Design review of a minibinder against Piscirickettsia spermidine N(1)-acetyltransferase

The starting design was an 86-residue minibinder with the sequence: SRRFPFSPAEEVLAGQLADAARAYLRRAPDSKVAERVRTLLERLQSGEVKPKDAALMFIIIFRKHGDMSDPNDREALERFEAIARQ

Its target, spermidine N(1)-acetyltransferase from Piscirickettsia, had the sequence: MDIYIRGYESNDAEDLHRIFSQKSVYSNTFQLPTPSLDKIIAKYQQRLEHNNQYSFVAVDKQLDQVIGESTISIPDTLRRSHSASFGIIVDENYRGQGIGSLLTCHVIDFCFNWLGKIRIELEVYSQNQAAIALYEKHGFKIEGHCKNYALYQGKYTDGYLMAKLKED

Predicted starting complex, target first:
Amino acid sequence: MDIYIRGYESNDAEDLHRIFSQKSVYSNTFQLPTPSLDKIIAKYQQRLEHNNQYSFVAVDKQLDQVIGESTISIPDTLRRSHSASFGIIVDENYRGQGIGSLLTCHVIDFCFNWLGKIRIELEVYSQNQAAIALYEKHGFKIEGHCKNYALYQGKYTDGYLMAKLKED
Amino acid sequence: SRRFPFSPAEEVLAGQLADAARAYLRRAPDSKVAERVRTLLERLQSGEVKPKDAALMFIIIFRKHGDMSDPNDREALERFEAIARQ
């Protein structure tokens, strides 16, 4: 599998809509089922216009199609500007091929070495053990347990706050 | 058999997509998108890509890389869009 990362482009929105329409993807994010293409376009257009958000995609070279995405967000609050947060989605047809790790490594390098951040944060549903294992492998640690964090298939699920600190 | 990875409804959709892809490749074997169409067809037939996702990915191949002045490409896009709407 020949995969590479690049910056998000507006033509990527159809692929991202397809990926967010996948049950495993929307179930493990804040995305509601049956997403609107127009709303996905608007969301990512708004991200492009923000100076404090950086969106990246993973691309299958053979098909030239987007199969994963991550967005880095920097808080507007000056006293929190040393930190960044991010999320990741991966096309469920491409699971188990290291794409999550590739995106996570890109985020860590971008935040620590190019944005000068010293803290990277994320939020993950407690039942998403695959994602938790991925982040722990990359040095993220659970810092908080948020009870009844989100609605998940008719019931409330807990969430974890995880963070990685830059090591000197 | 590749049929075992799919439900009966998924097998119908996969068959429709494979037929449309093969028909396109017979008519336009050397088009700009032919290799992408072959690659996705192979992944669909192996069970690597689910039929519902493959339908959208075929559409994206033609919208992004197709030549809309070529009637073969226009017809293929219309066919994949029709299959996806079912």
């Amino acid at each position: 599998m020949d995969i590479y990362i690049r910056g998000y482009e507006s033509n990527d929105a159809e692929d991202l809509h397809r990926i967010f329409s996948q049950k495993s993807v929307y179930s493990n994010t804040f995305q509601l089922p049956t997403p609107s293409l127009d709303k996905i376009i608007a969301k990512y257009q708004q991200r492009l216009e923000h100076n404090n958000q950086y969106s990246f995609v993973a691309v299958d070279k053979q098909l030239d199609q987007v199969i994963g995405e991550s967005t880095i967000s920097i808080p507007d609050t000056l006293r929190r500007s040393h930190s960044a947060s991010f999320g990741i989605i991966v096309d469920e047809n491409y699971r188990g091929q290291g794409i999550g790790s590739l995106l996570t490594c890109h985020v860590i390098d971008f935040c620590f070495n190019w944005l000068g951040k010293i803290r990277i944060e994320l939020e993950v549903y407690s039942q998403n053990q695959a994602a938790i294992a991925l982040y722990e492998k990359h040095g993220f640690k659970i810092e908080g347990h948020c009870k009844n964090y989100a609605l998940y298939q008719g019931k409330y699920t807990d969430g974890y706050l995880m963070a990685k600190l830059k090591e000197d | 058999s590749r049929r075992f990875p799919f439900s009966p409804a998924e097998e119908v959709l996969a068959g429709q997509l494979a037929d449309a892809a093969r028909a396109y490749l017979r008519r336009a074997p050397d088009s700009k998108v032919a290799e992408r169409v072959r690659t996705l067809l192979e992944r669909l037939q192996s069970g690597e890509v689910k039929p519902k996702d493959a339908a959208l990915m075929f559409i994206i191949i033609f919208r992004k890389h197709g030549d809309m002045s070529d009637p073969n490409d226009r017809e293929a896009l219309e066919r994949f869009e029709a299959i996806a709407r079912q």

All structures and binding effects here were computational predictions, with no experimental measurement behind them.

The binder sat on the target mainly through two helices. On helix 2, Arg36, Thr39, Leu40 and Arg43 gathered around target Leu63, and Arg43 also formed a salt bridge with target Asp60. Helix 3, from Asp53 to His65, ran across target Asn93, Gln22, Arg18, Gln65, Glu14, Asp15 and Asp64. Between the helices, binder Lys50 paired with target Glu92. Each candidate was made from the best design so far, called the reference, and compared with it.

1. For the R43Q and V49I candidate, binding to the target probably deteriorated sharply, and the starting design remained the reference. No reliable pose emerged. Arg43 had paired with target Asp60 and hydrogen-bonded to target Gln62 and Tyr94, a role that shorter, neutral glutamine would struggle to fill. Val49 had only grazed target Asn93, though its mutation may also have contributed.

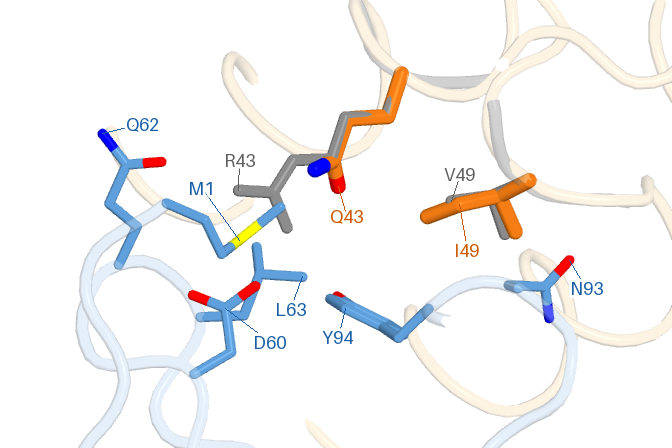
R43Q and V49I overlaid on the earlier pose near target Asp60, Leu63 and Asn93, with old side chains gray, new ones orange and target residues blue. The close-ups each come from a single predicted structure, whose polar contacts are dashed; the discussion ignores those that don't recur across predictions.

2. For the P5S and K52H candidate, the predicted strength of binding grew, and both mutations entered the reference. Neither position, in the N-terminal loop and helix 3 respectively, held a steady target contact before or after. Elsewhere, binder Phe4 settled against target Asn93, while binder Asp53 gained a salt bridge with target Arg18 and eased away from target Asp91 and Gln22. The benefit may therefore have been indirect.

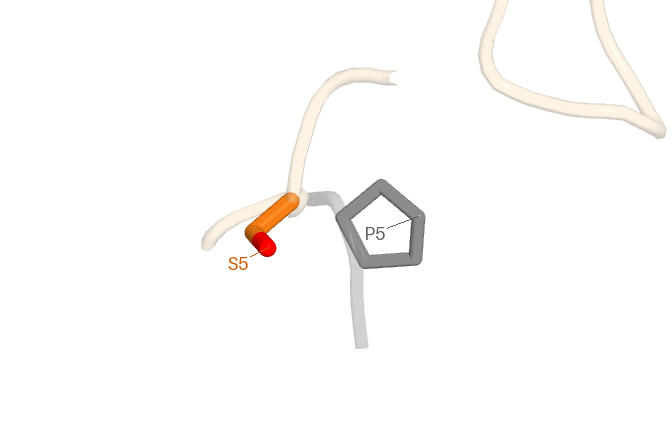
P5S, with no target residue near enough to draw.

3. With I61H and K64N, predicted binding was greatly weakened relative to the reference, which stood. The candidate could not be placed with confidence. On helix 3, Ile61 had lightly brushed target Gln65, and Lys64 had formed a salt bridge with target Asp15. Asparagine could not supply that charge, although a polar histidine at 61 might also have disturbed the helix's packing.

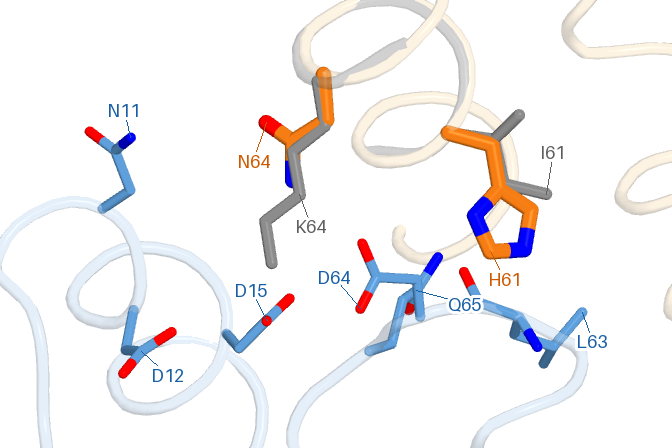
K64N and I61H overlaid on the earlier pose near target Asp15, Asp64 and Gln65.

4. The L56W and H65Q pair was worth a look because it severely impaired predicted binding, and it was dropped. Its position on the target was uncertain. Leu56 had rested against target Arg18, where tryptophan may have been too bulky. His65 had both packed against and hydrogen-bonded to target Asp64, and glutamine offered polarity without the ring.

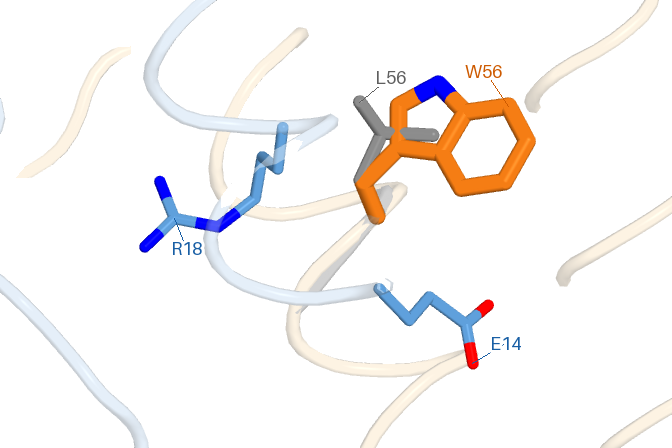
L56W overlaid on the earlier pose beside target Glu14 and Arg18.

5. When K50M and H65F were modeled, the complex was strongly destabilized, so neither was kept. No dependable arrangement was found. Methionine removed the charge that had paired Lys50 with target Glu92, and phenylalanine kept a ring at 65 but could not hydrogen-bond to target Asp64. Both put nonpolar groups opposite acidic ones, a plausible cost.

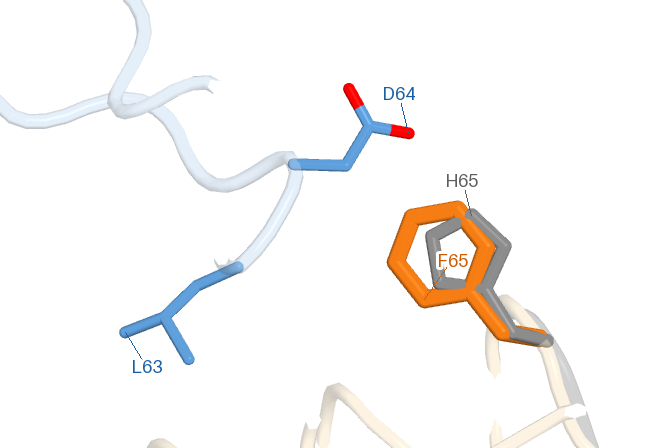
H65F overlaid on the earlier pose beside target Leu63 and Asp64.

6. For the V49Y and R63F candidate, binding probably deteriorated badly, and the reference held. The model gave no trustworthy pose. Phenylalanine could not reproduce the salt bridge from Arg63 to target Glu14, while tyrosine may have crowded the loop where Val49 had just reached target Asn93.

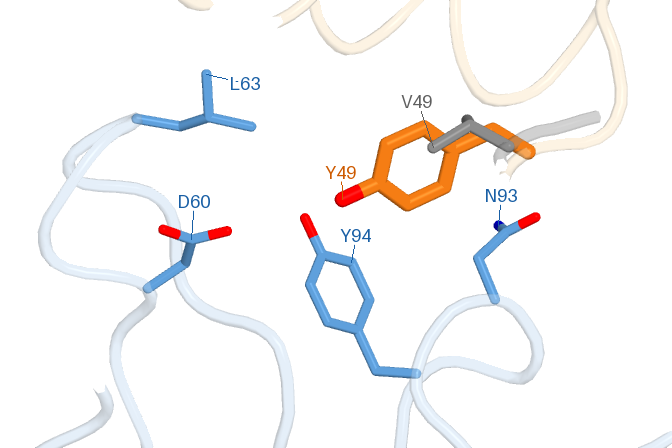
V49Y overlaid on the earlier pose near target Leu63, Asn93 and Tyr94.

7. For the R36S and R43S candidate, the predicted strength of binding shrank drastically, and both mutations were discarded. The docking was unresolved. Both helix 2 arginines had lain against target Leu63, and serine was probably too short to cover it or, from position 43, to reach target Asp60, Gln62 and Tyr94.

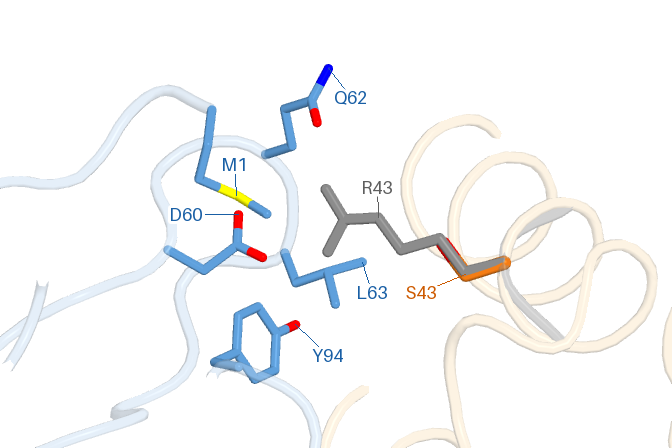
R43S overlaid on the earlier pose near target Asp60, Gln62, Leu63 and Tyr94.

8. With R43H and R63D, the prediction was for much weaker binding than the reference, which stayed. No convincing complex formed. Histidine lacked the reach and dependable charge that Arg43 had brought to target Asp60. Aspartate at binder position 63 would have faced target Glu14, plausibly turning attraction into repulsion.

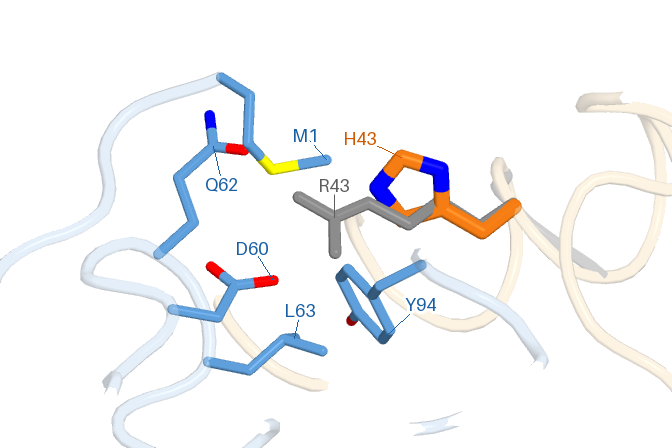
R43H overlaid on the earlier pose near target Asp60, Gln62 and Tyr94.

9. The F4Y and T39I pair merited a look because it improved predicted binding, and this candidate became the reference. Where Phe4 had packed against target Asn93, tyrosine hydrogen-bonded to that residue and to the backbone of target Glu92. Thr39 had touched target Leu63, and the more hydrophobic isoleucine touched target Gln62 as well. Either change could have supplied the gain.

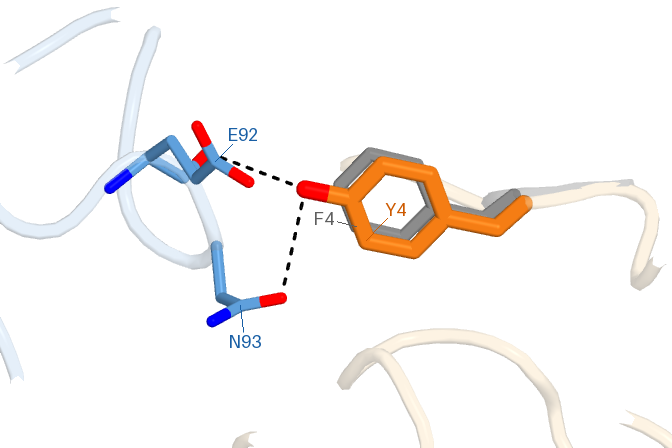
F4Y beside target Glu92 and Asn93.

10. When Y4F and I60V were modeled, the complex was stabilized, and both were carried forward. Position 4 gave up its hydrogen bonds and returned to packing against target Asn93, suggesting those bonds were dispensable. On helix 3, Val60 kept isoleucine's contacts with target Glu14 and Gln65 but no longer met target Asp15. A smaller hydrophobic group may have suited this acidic patch. However, binder Asp53 lost its bridge to target Arg18 and approached target Asp91 again, so the contacts did not clearly explain the gain.

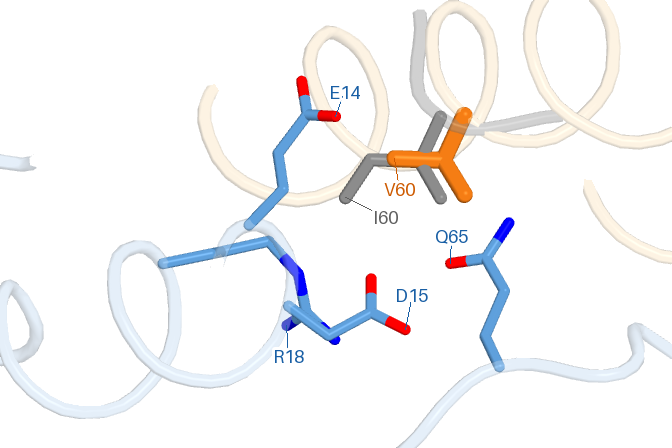
I60V among target Glu14, Asp15, Arg18 and Gln65.

11. For the R36F and D53E candidate, binding probably deteriorated steeply, leaving the reference in place. Its pose was unreliable. Asp53 had hydrogen-bonded to target Gln22 and Asn93 despite lying near target Asp91 and Glu92, and the longer glutamate may have spoiled that geometry. A rigid phenylalanine may also have fitted target Leu63 less well than flexible Arg36.

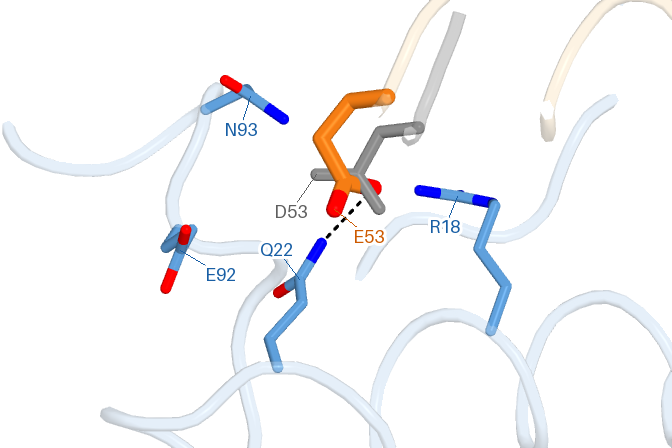
D53E near target Arg18, Gln22, Glu92 and Asn93.

12. For the F4I and R43L candidate, the computed strength of binding shrank greatly, and it was set aside. Leu43 only skimmed target Leu63 and Tyr94, losing arginine's salt bridge to target Asp60 and hydrogen bonds to target Gln62 and Tyr94. Ile4 scarcely reached target Asn93, where phenylalanine had packed, and binder Met57 lost contact with target Tyr94. The broken polar network was a likely contributor.

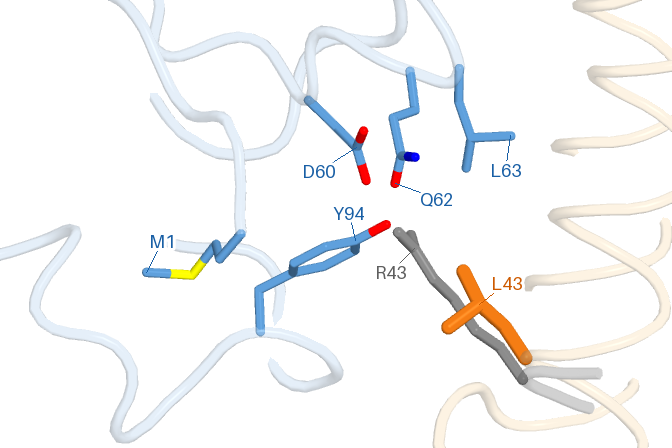
R43L near target Asp60, Gln62, Leu63 and Tyr94.

13. With L40D and E48K, binding was predicted to fall far below that of the reference, which was retained. The binder found no well-defined seat. Aspartate put a charge where Leu40 had packed against target Leu63, probably a poor match for that hydrophobic surface. Glu48 had had only marginal contact with target Asn93, so contacts said little about its charge reversal.

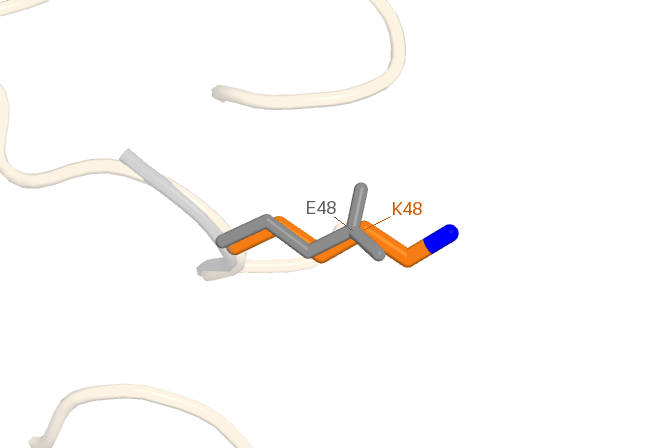
E48K overlaid on the earlier pose, with no target residue near enough to draw.

14. The D53S and M57F pair was worth examining because it greatly impaired modeled binding, and it was not adopted. Ser53 escaped the repulsion from target Asp91 and Glu92 and still hydrogen-bonded to target Asn93, but lost its packing there and the bond to target Gln22. Phe57 kept methionine's contacts with target Arg18, Gln65 and Tyr94, while binder Val60 lost target Glu14. Binder Arg3 and Lys50 gained contacts with target Arg95 and Glu92, respectively. Helix 3 may have shifted, but the contacts did not account for so large a drop.

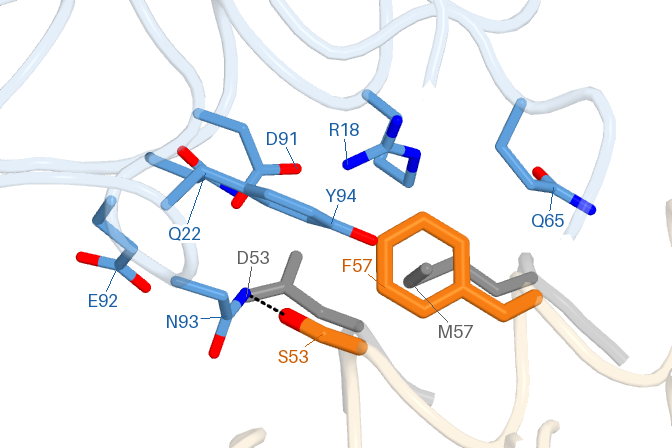
M57F and D53S near target Arg18, Gln22, Gln65, Asn93 and Tyr94.

15. When D53Y and K64N were modeled, the complex was heavily destabilized, and the reference was unchanged. No placement could be trusted. Tyrosine may have been too large for the site Asp53 had occupied between target Gln22 and Asn93. The shorter asparagine might not have reached the backbone of target Asp64, to which binder Lys64 had hydrogen-bonded in this reference.

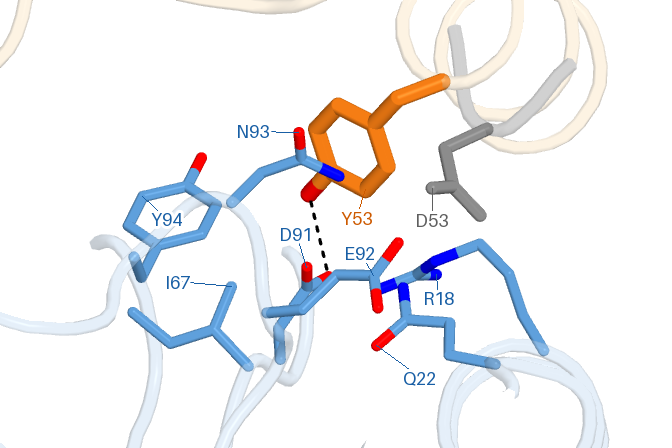
D53Y near target Gln22, Asp91, Glu92 and Asn93.

16. For the R43L and R63F candidate, binding probably deteriorated severely, and both were rejected. The binding mode was left undefined. Nonpolar side chains replaced the arginines that had paired with target Asp60 and Glu14, plausibly removing an anchor from each helix.

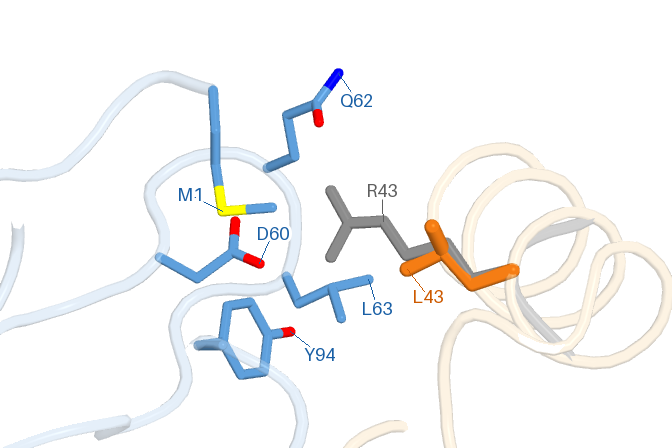
R43L overlaid on the earlier pose near target Asp60, Gln62 and Tyr94.

17. For the S7T and I39T candidate, the predicted strength of binding shrank, and the reference was kept. Loop position 7 had no steady target contact with either residue. Thr39 touched target Gln62 and Leu63 just as isoleucine had, so the contacts did not explain the decline. Isoleucine's greater hydrophobicity may have mattered, consistent with candidate 9, but neither comparison isolated it.

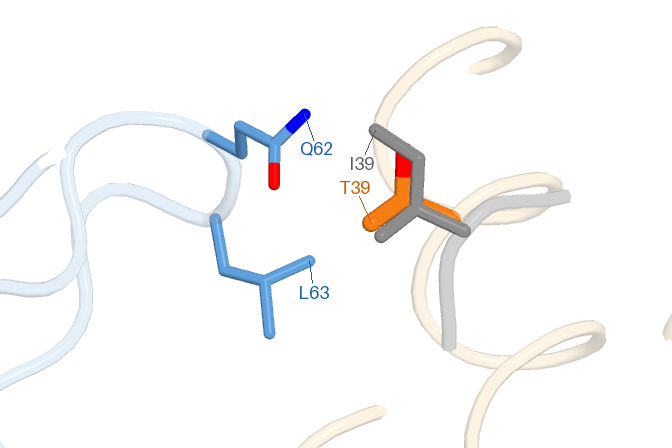
I39T beside target Gln62 and Leu63.

The best design overall was candidate 10, which differed from the start by P5S, T39I, K52H and I60V. It was predicted to bind far better than the starting design, with a confidently modeled interface.

Final sequence: SRRFSFSPAEEVLAGQLADAARAYLRRAPDSKVAERVRILLERLQSGEVKPHDAALMFIVIFRKHGDMSDPNDREALERFEAIARQ

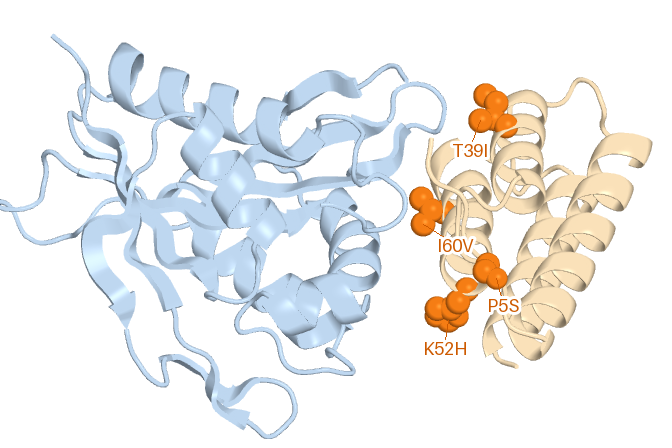
The final complex, with the target pale blue, the binder pale orange and side chains differing from the start as orange spheres.

Because mutations always came in pairs, the preferences at individual positions remained inferences. On helix 2, the predictions favored covering target Leu63 with Arg36, Leu40 and a hydrophobic Ile39. They also favored the long, charged Arg43 for target Asp60, Gln62 and Tyr94, since every candidate that replaced it fared far worse.

Around target Glu92 and Asn93, the predictions favored an aromatic residue at binder position 4, a compact Val49, a positive Lys50 and a short, hydrogen-bonding Asp53, despite its acidic neighbors. Further along helix 3, they favored modest hydrophobic side chains, Leu56, Met57 and Val60, against target Arg18, Gln65 and Glu14. Beyond these, they favored Arg63 opposite target Glu14, with Lys64 and His65 hydrogen-bonding to target Asp64.

The changes to avoid, by these predictions, were removing positive charges that faced the target's acidic residues, placing an acid against target Leu63, and introducing bulky aromatics at binder positions 49, 53, 56 or 57. The predicted gains came from modest changes that left the main charged and polar residues in place.